A binder for this site on tetracenomycin F2 cyclase faces a mixed surface, where small and nonpolar residues lie among acidic and basic side chains on helices and a loop. It has to cover the greasy parts while accommodating charges of both signs.

The target sequence: MAHRTLIVARMEPGMAGPIAKIFEESDSSELPHLVGVSRRTLFTFHDLYFHLVEADEDITPNLYQARSHPLYDDINTRLAECVSPYDPNWKEPKDAMANPFYVWTKDGGRLL

The starting binder, a nanobody: EVQLVESGGGLVQAGGSLRLSCVASGITIKNDKLAWYRQPPGNERDWVATIIRERLFYADSVKGRFTVSRDNAKNTLYLQMNSLEPEDTATYYCWDLTTKIWGQGTLVTVSS

Computed backbone of the complex, before any changes:
């Protein structure tokens, strides 16, 4: 069963190009393997940034472990110039993660 | 009045070079996030390059051939275009992402 993590932040219109380049470089490194990412999709809507991560398992434990890794620090620093917290009280990665409250599948029916 | 005015466009043979200028008036662009876009005839605007402080980002189609820079003393953004190809034919626009102001464009035509 695929796990999905949706990260929400703010971005200025026009930052999509730079953000895509930053992720292209990072995704060519070992970092996505360390976190366990199977698929990354980035969306923008007005001043909002949506980052959908799909994986075989919940990425949260691996993401928190990766926070001490130089590759994580590098991409986090580069992205800070392009996106900003949606919630000004943001303190850690979990604070930007959307809470799922309904999941339905054609073959399994309602799962959440 | 706040304006961005592009100049330096024109007709050039393939393999040639041009330098575009984008002069700001009514605002200071020193710390702004700035970009170049281009609109080929009959097409949508395409991202070309972005400068954020000292960081430079380029679309794949122009990487290695175009260079963006900023002269804070002249309040001017530049795009140096080398090894021009017919596919580079477009109206080029500068955009201040911080203030959300577009220039009016300068036409570049690259002939075979």
């Amino acid at each position: 069963m695929a796990h999905r993590t949706l990260i929400v932040a703010r971005m200025e219109p026009g930052m999509a190009g730079p953000i895509a380049k930053i992720f292209e470089e990072s995704d060519s490194s070992e970092l996505p393997h360390l976190v366990g990412v199977s698929r990354r999709t980035l969306f923008t809507f007005h001043d909002l940034y949506f980052h959908l991560v799909e994986a075989d398992e919940d990425i949260t434990p691996n993401l928190y472990q990766a926070r001490s890794h130089p590759l994580y620090d590098d991409i986090n620093t580069r992205l800070a110039e392009c996106v900003s917290p949606y919630d000004p009280n943001w303190k850690e990665p979990k604070d930007a993660m959307a809470n799922p409250f309904y999941v339905w599948t054609k073959d399994g029916g309602r799962l959440l | 009045e706040v304006q961005l005015v592009e100049s330096g466009g024109g007709l050039v043979q393939a393999g040639g070079s041009l330098r575009l200028s984008c002069v700001a008036s009514g605002i200071t662009i020193k710390n702004d996030k700035l970009a170049w876009y281009r609109q080929p005839p009959g097409n949508e605007r395409d991202w070309v390059a972005t400068i954020i402080r000292e960081r430079l980002f380029y679309a794949d189609s122009v990487k290695g051939r175009f260079t963006v820079s900023r002269d804070n003393a002249k309040n001017t953004l530049y795009l140096q275009m080398n090894s021009l190809e017919p596919e580079d034919t477009a109206t080029y626009y500068c955009w201040d992402l911080t203030t959300k102001i577009w220039g009016q464009g300068t036409l570049v035509t690259v002939s075979s």

Every structure and binding effect here, however believable, is computed rather than measured. Residues are numbered sequentially along each chain, not by an antibody scheme. Swaps are always in the binder and are made on the best design so far, which is replaced only when a design beats it.

## Design 1: position 58

What does Tyr58Arg do in CDR2? The starting binder has no reliable placement on the target, so Tyr58 has no known partner.

Prediction: The design comes out behind. Its placement is also uncertain, so no contact explains the loss.

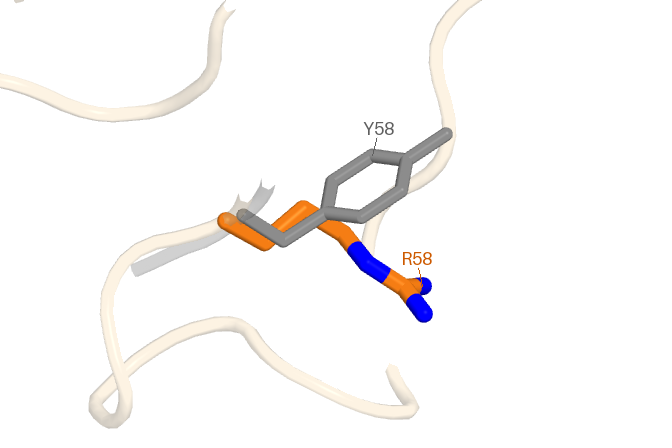
Tyr58Arg, with no target residue near enough to draw; close-ups show the old side chain in gray, the new in orange and target residues in blue. Each close-up shows one of several predicted models, with close polar atoms joined by dashes; the description keeps to bonds found in a majority of the models.

## Design 2: position 52

How does Ile52Asn, a polar swap in CDR2, fare? Ile52 likewise has no established contacts.

Prediction: The swap is predicted to diminish binding. With the docking still unsettled, the cause is unclear.

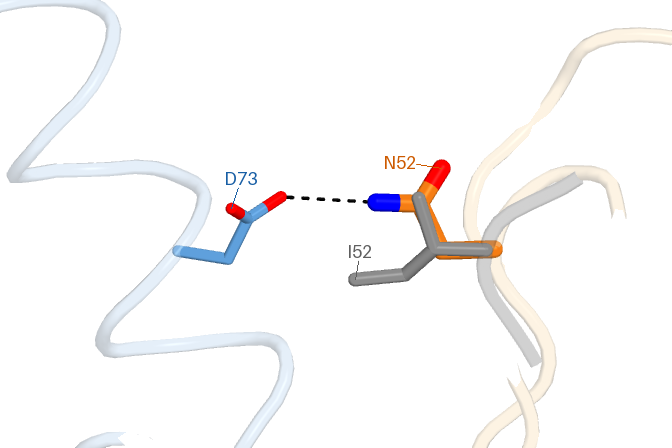
Ile52Asn with target Asp73, the old binder laid onto the new pose.

## Design 3: positions 53 and 58

What follows from Arg53Lys + Tyr58Asp, at CDR2 positions with no defined partners yet?

Prediction: The modelled interface improves, and both swaps are carried forward. The binder now docks convincingly: Lys53 lies against target Glu81 in a salt bridge, and the backbone of Asp58 hydrogen-bonds to target Lys21. Better charge matching may help, but neither swap can be credited alone.

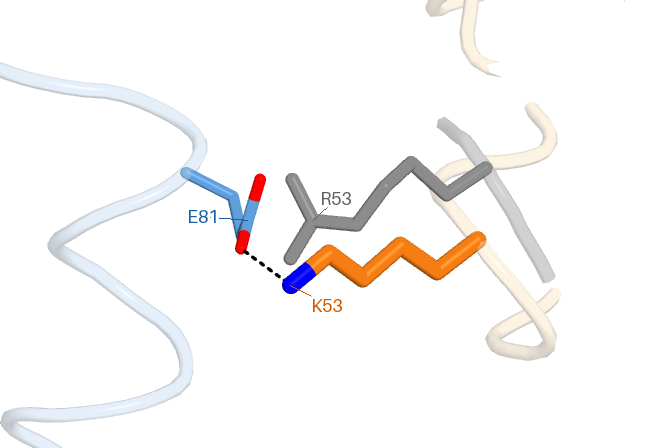
Arg53Lys with target Glu81.

## Design 4: position 59

What about Ala59Ile in CDR2, where the alanine only grazes target Lys21?

Prediction: A large predicted loss follows, and the binder has no dependable pose. The bulkier, branched side chain may disturb the loop, though the contacts do not show this.

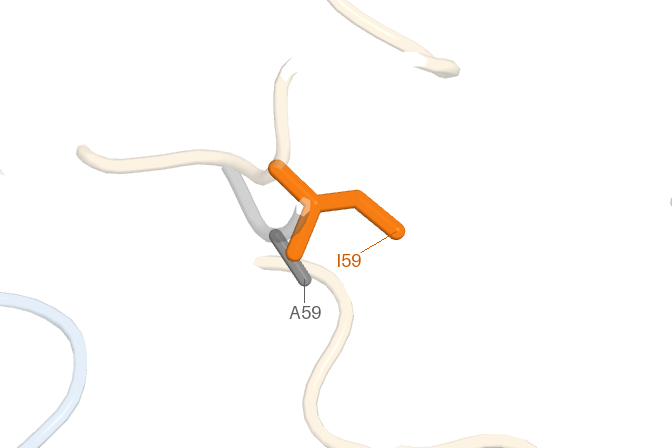
Ala59Ile, with no target residue in drawing range.

## Design 5: positions 53 and 58

How does Lys53Tyr + Asp58Lys compare? Lys53 pairs with target Glu81, and the Asp58 backbone bonds to target Lys21.

Prediction: The modelled interface deteriorates sharply, and the docking becomes uncertain. Removing a salt bridge and adding positive charge near target Lys21 could each contribute.

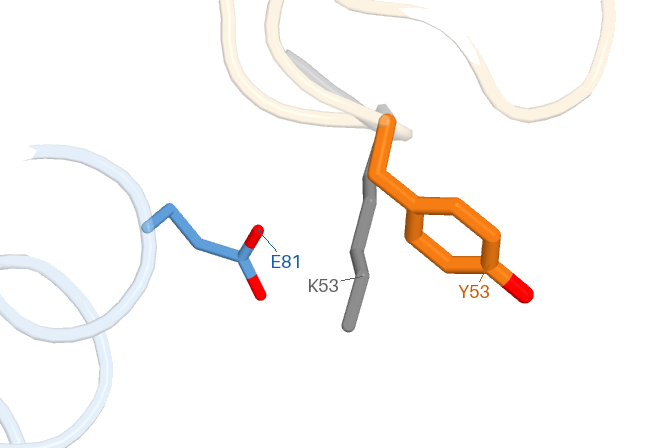
Lys53Tyr with target Glu81, the variant laid onto the earlier design's pose.

## Design 6: position 97

What does Leu97Ser change in CDR3, where the leucine rests on target Gly14 and Met15?

Prediction: The swap is predicted to be tolerated, without gain, so Leu97 stays. Serine makes no lasting contact, binder Trp95 leaves target Gly14, and binder Lys33 loses its hydrogen bond to the target's Glu81 backbone. Perhaps in compensation, Lys33 pairs with target Glu12 and binder Lys100 settles against target Pro13.

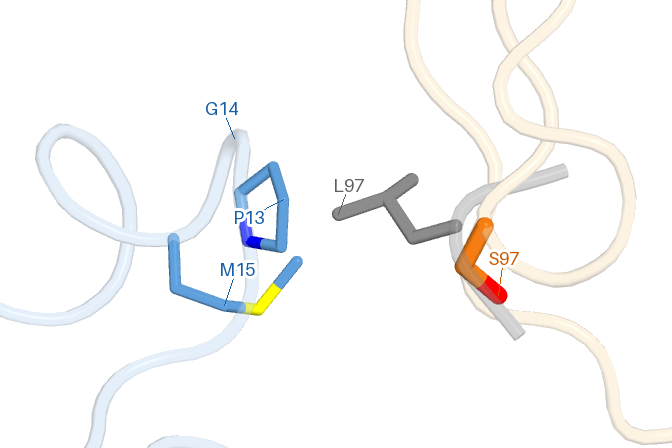
Leu97Ser with target Pro13, Gly14 and Met15.

## Design 7: position 52

What is the effect of Ile52Leu, given that Ile52 sits against target Glu81?

Prediction: This is predicted to be highly damaging, leaving no credible pose. Leucine is just as greasy but branches farther from the backbone. Together with the asparagine result, this suggests that isoleucine's particular shape matters.

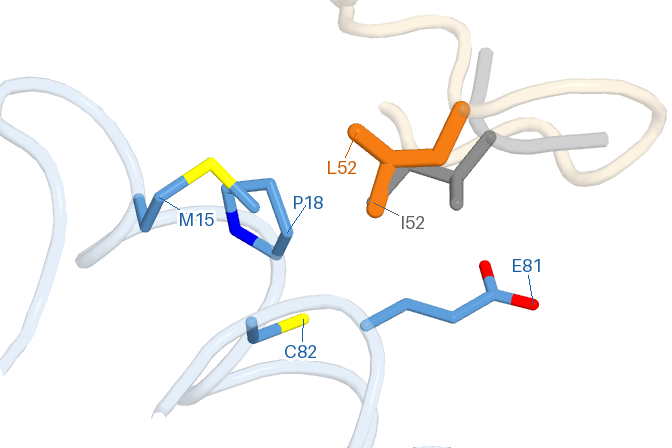
Ile52Leu with target Met15, Pro18, Glu81 and Cys82.

## Design 8: position 55

What happens with Arg55Tyr in CDR2? Arg55 presses against target Arg78, bringing positive charges together.

Prediction: The swap is predicted to boost binding greatly and is carried forward. Tyr55 still lies against target Arg78, probably keeping the contact without the repulsion. Aromatic rings are generally good partners for arginine's flat, charged end.

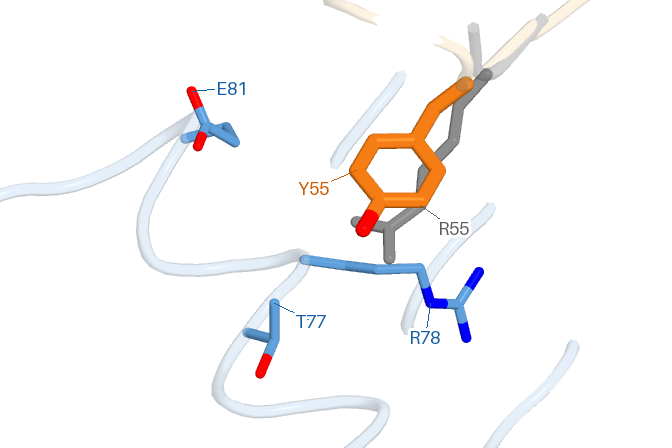
Arg55Tyr with target Thr77, Arg78 and Glu81.

## Design 9: position 30

What comes of the charge reversal Lys30Glu in CDR1, where the lysine has no persistent target contact?

Prediction: The design comes out level and is not kept. Binder Phe57 gains contact with target Lys21, but Glu30 stays off the interface, which probably explains why its charge matters little.

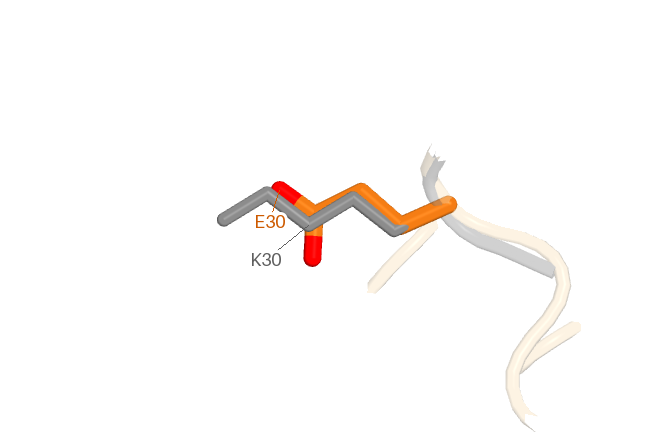
Lys30Glu, with no target residue close enough to show.

## Design 10: position 57

How does Phe57Tyr fare in CDR2, where the ring covers target Pro18 and Ile22?

Prediction: It comes out ahead and joins the best design so far. Tyr57 keeps that packing and also reaches target Lys21, while binder Lys33 gains packing and a salt bridge with target Glu81. A ring with a polar tip may suit a greasy patch bordered by charges.

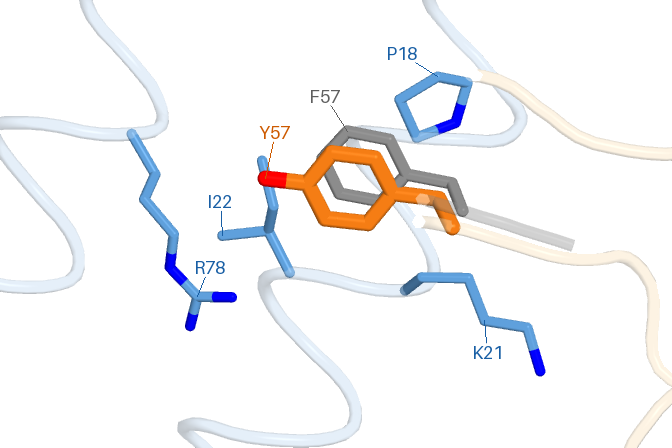
Phe57Tyr with target Pro18, Lys21, Ile22 and Arg78.

## Design 11: position 57

What does Tyr57Glu do to a residue lying across target Pro18, Lys21 and Ile22?

Prediction: The design falls far behind, with no trustworthy docking. Although glutamate could in principle pair with lysine, it probably cannot replace a ring over proline and isoleucine.

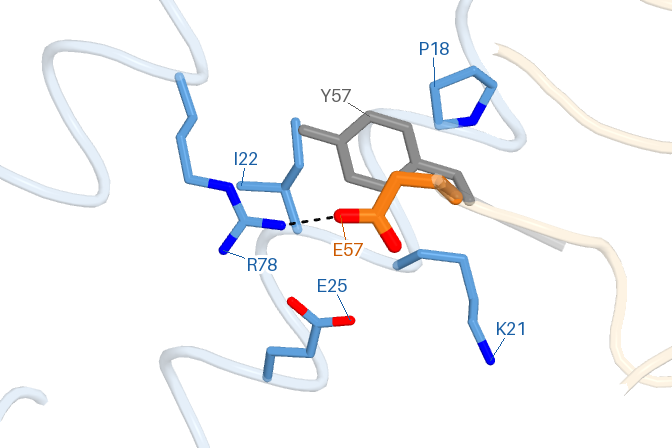
Tyr57Glu with target Pro18, Lys21, Ile22, Glu25 and Arg78.

## Design 12: positions 34 and 55

What results from Leu34Met + Tyr55Lys? Leu34 in CDR1 has no steady partner on the target, while Tyr55 leans on target Arg78.

Prediction: The modelled interface deteriorates. Met34 also stays clear of the target, and Lys55 only brushes Arg78. Losing the ring is a plausible cause, though this design cannot separate the swaps.

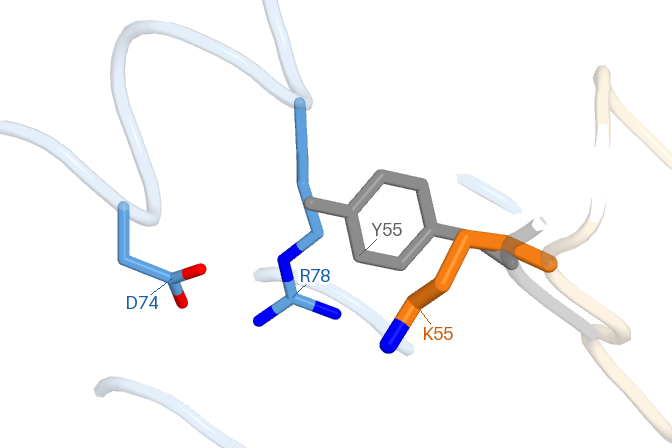
Tyr55Lys with target Asp74 and Arg78.

## Design 13: position 58

What does Asp58Tyr, a return to the starting residue, do? Asp58 bonds through its backbone to target Lys21.

Prediction: Predicted binding is essentially unchanged, and Asp58 stays. Tyr58 makes only glancing contact with target Lys21, so neither the acid nor that hydrogen bond seems essential in this background.

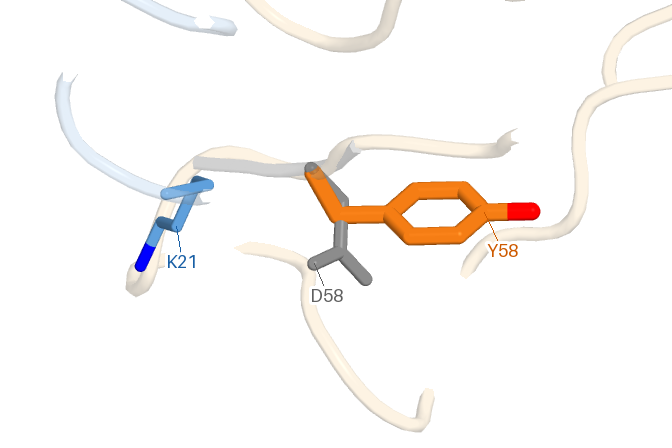
Asp58Tyr with target Lys21.

## Design 14: position 58

And Asp58Thr, starting from the same backbone bond to target Lys21?

Prediction: This is predicted to be neutral and is not adopted. Thr58 just skims target Lys21, binder Lys63 comes near that same positive charge, and binder Lys33 loses its salt bridge to target Glu81. These shifts apparently cost little overall.

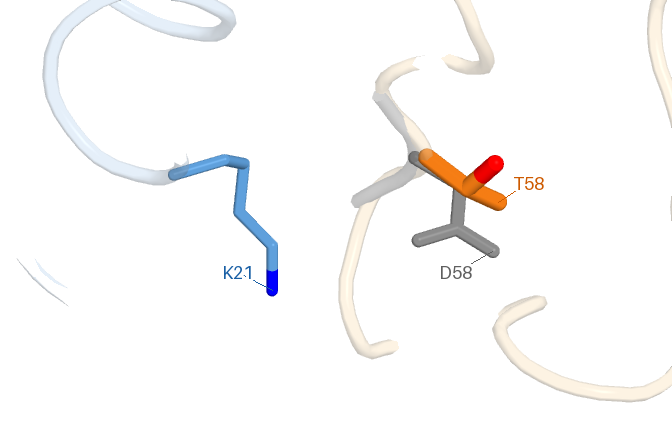
Asp58Thr with target Lys21.

## Design 15: position 33

What about Lys33Leu in CDR1? Lys33 lies against target Met15 and Glu81, forming a salt bridge with the glutamate and a hydrogen bond to its backbone.

Prediction: The predicted loss is large. Leu33 hardly reaches either residue, and binder Trp95 comes away from target Pro13. Since the previous design tolerates losing the salt bridge, lysine's reach, packing and hydrogen bonding probably matter too.

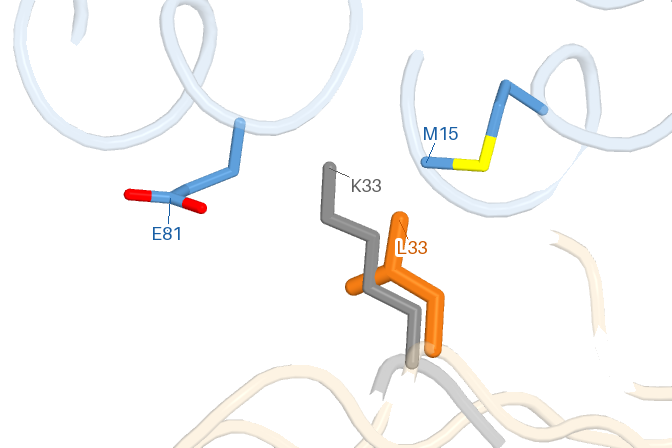
Lys33Leu with target Met15 and Glu81.

## Design 16: positions 33 and 57

How does Lys33Phe + Tyr57Phe fare? Lys33 engages target Met15 and Glu81, and Tyr57 spans target Pro18, Lys21 and Ile22.

Prediction: The pair is predicted to diminish binding severely, and no convincing pose remains. Both swaps may contribute, since losing Lys33 and having Phe57 each compare poorly in earlier designs.

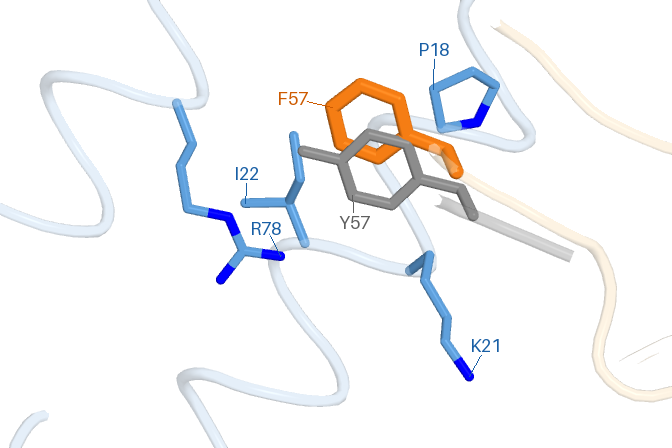
Tyr57Phe with target Pro18, Lys21, Ile22 and Arg78.

## Design 17: position 97

What does Leu97Phe bring to the contact with target Gly14 and Met15?

Prediction: The modelled interface holds about even, so Leu97 remains. Phe97 covers the same residues, while binder Trp95 loses touch with target Pro13 and Gly14. With serine also tolerated, this position appears permissive.

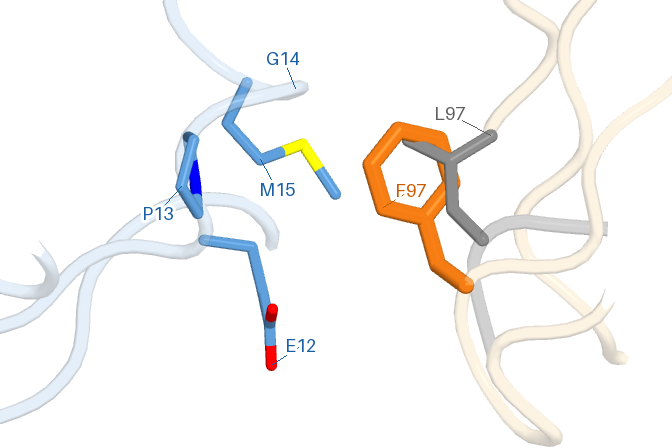
Leu97Phe with target Glu12, Pro13, Gly14 and Met15.

## Design 18: position 55

What does Tyr55Lys do by itself, replacing the ring that rests on target Arg78?

Prediction: It is predicted to be damaging, even without Leu34Met. Lys55 puts positive charge near target Arg78, and new contact between binder Ile52 and target Pro18 does not make up the loss. As with arginine here, repulsion is a likely cost.

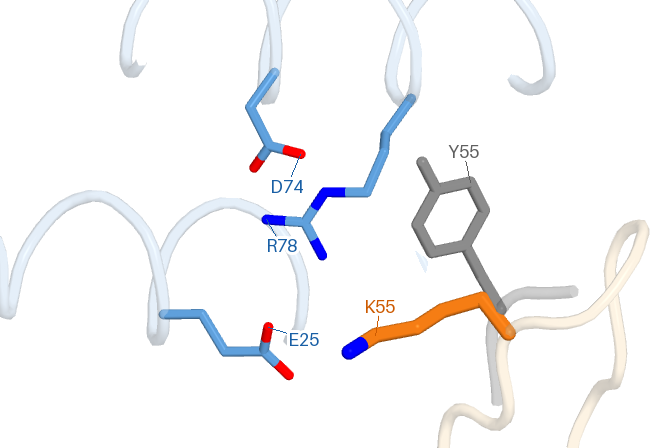
Tyr55Lys with target Glu25, Asp74 and Arg78.

## What this target wants

The best overall is design 10, carrying Arg53Lys + Arg55Tyr + Phe57Tyr + Tyr58Asp. It comes out far ahead of the start in the prediction, with a confidently modelled interface.

Its sequence: EVQLVESGGGLVQAGGSLRLSCVASGITIKNDKLAWYRQPPGNERDWVATIIKEYLYDADSVKGRFTVSRDNAKNTLYLQMNSLEPEDTATYYCWDLTTKIWGQGTLVTVSS

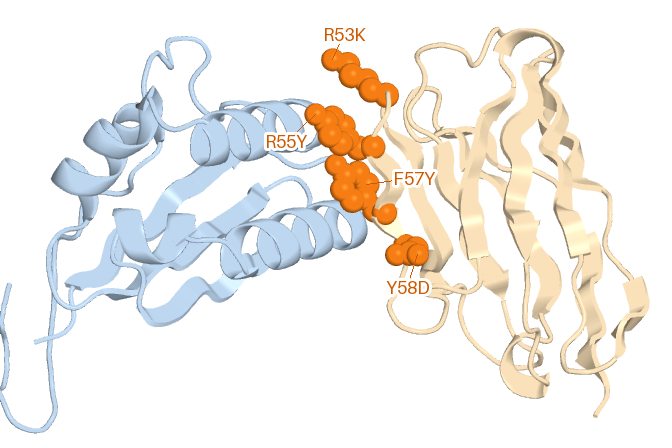
The whole final complex, with the target in pale blue, the binder in pale orange and side chains that differ from the start as orange spheres.

The predictions favor lysine at binder position 33 and isoleucine at 52, both against target Met15 and Glu81. Lys53 also pairs with Glu81, though it is never swapped alone. They favor tyrosine at binder position 55, against target Arg78, and at 57, across target Pro18, Lys21 and Ile22.

Other modelled contacts go untested by swaps. Binder Trp47 covers target Gly17, Pro18 and Lys21, and binder Thr50 meets Pro18. Binder Asp60 pairs with target Lys21, despite nearby target Glu24. In CDR3, Trp95 rests on target Pro13 and Gly14, and Lys100 pairs with target Glu12.

Binder positions 30 and 97 look forgiving, as does 58 for aspartate, tyrosine or threonine. The predictions argue against positive charge at 55 and probably 58, an acid at 57, a nonpolar replacement at 33, isoleucine at 59, and even a change as modest as leucine at 52.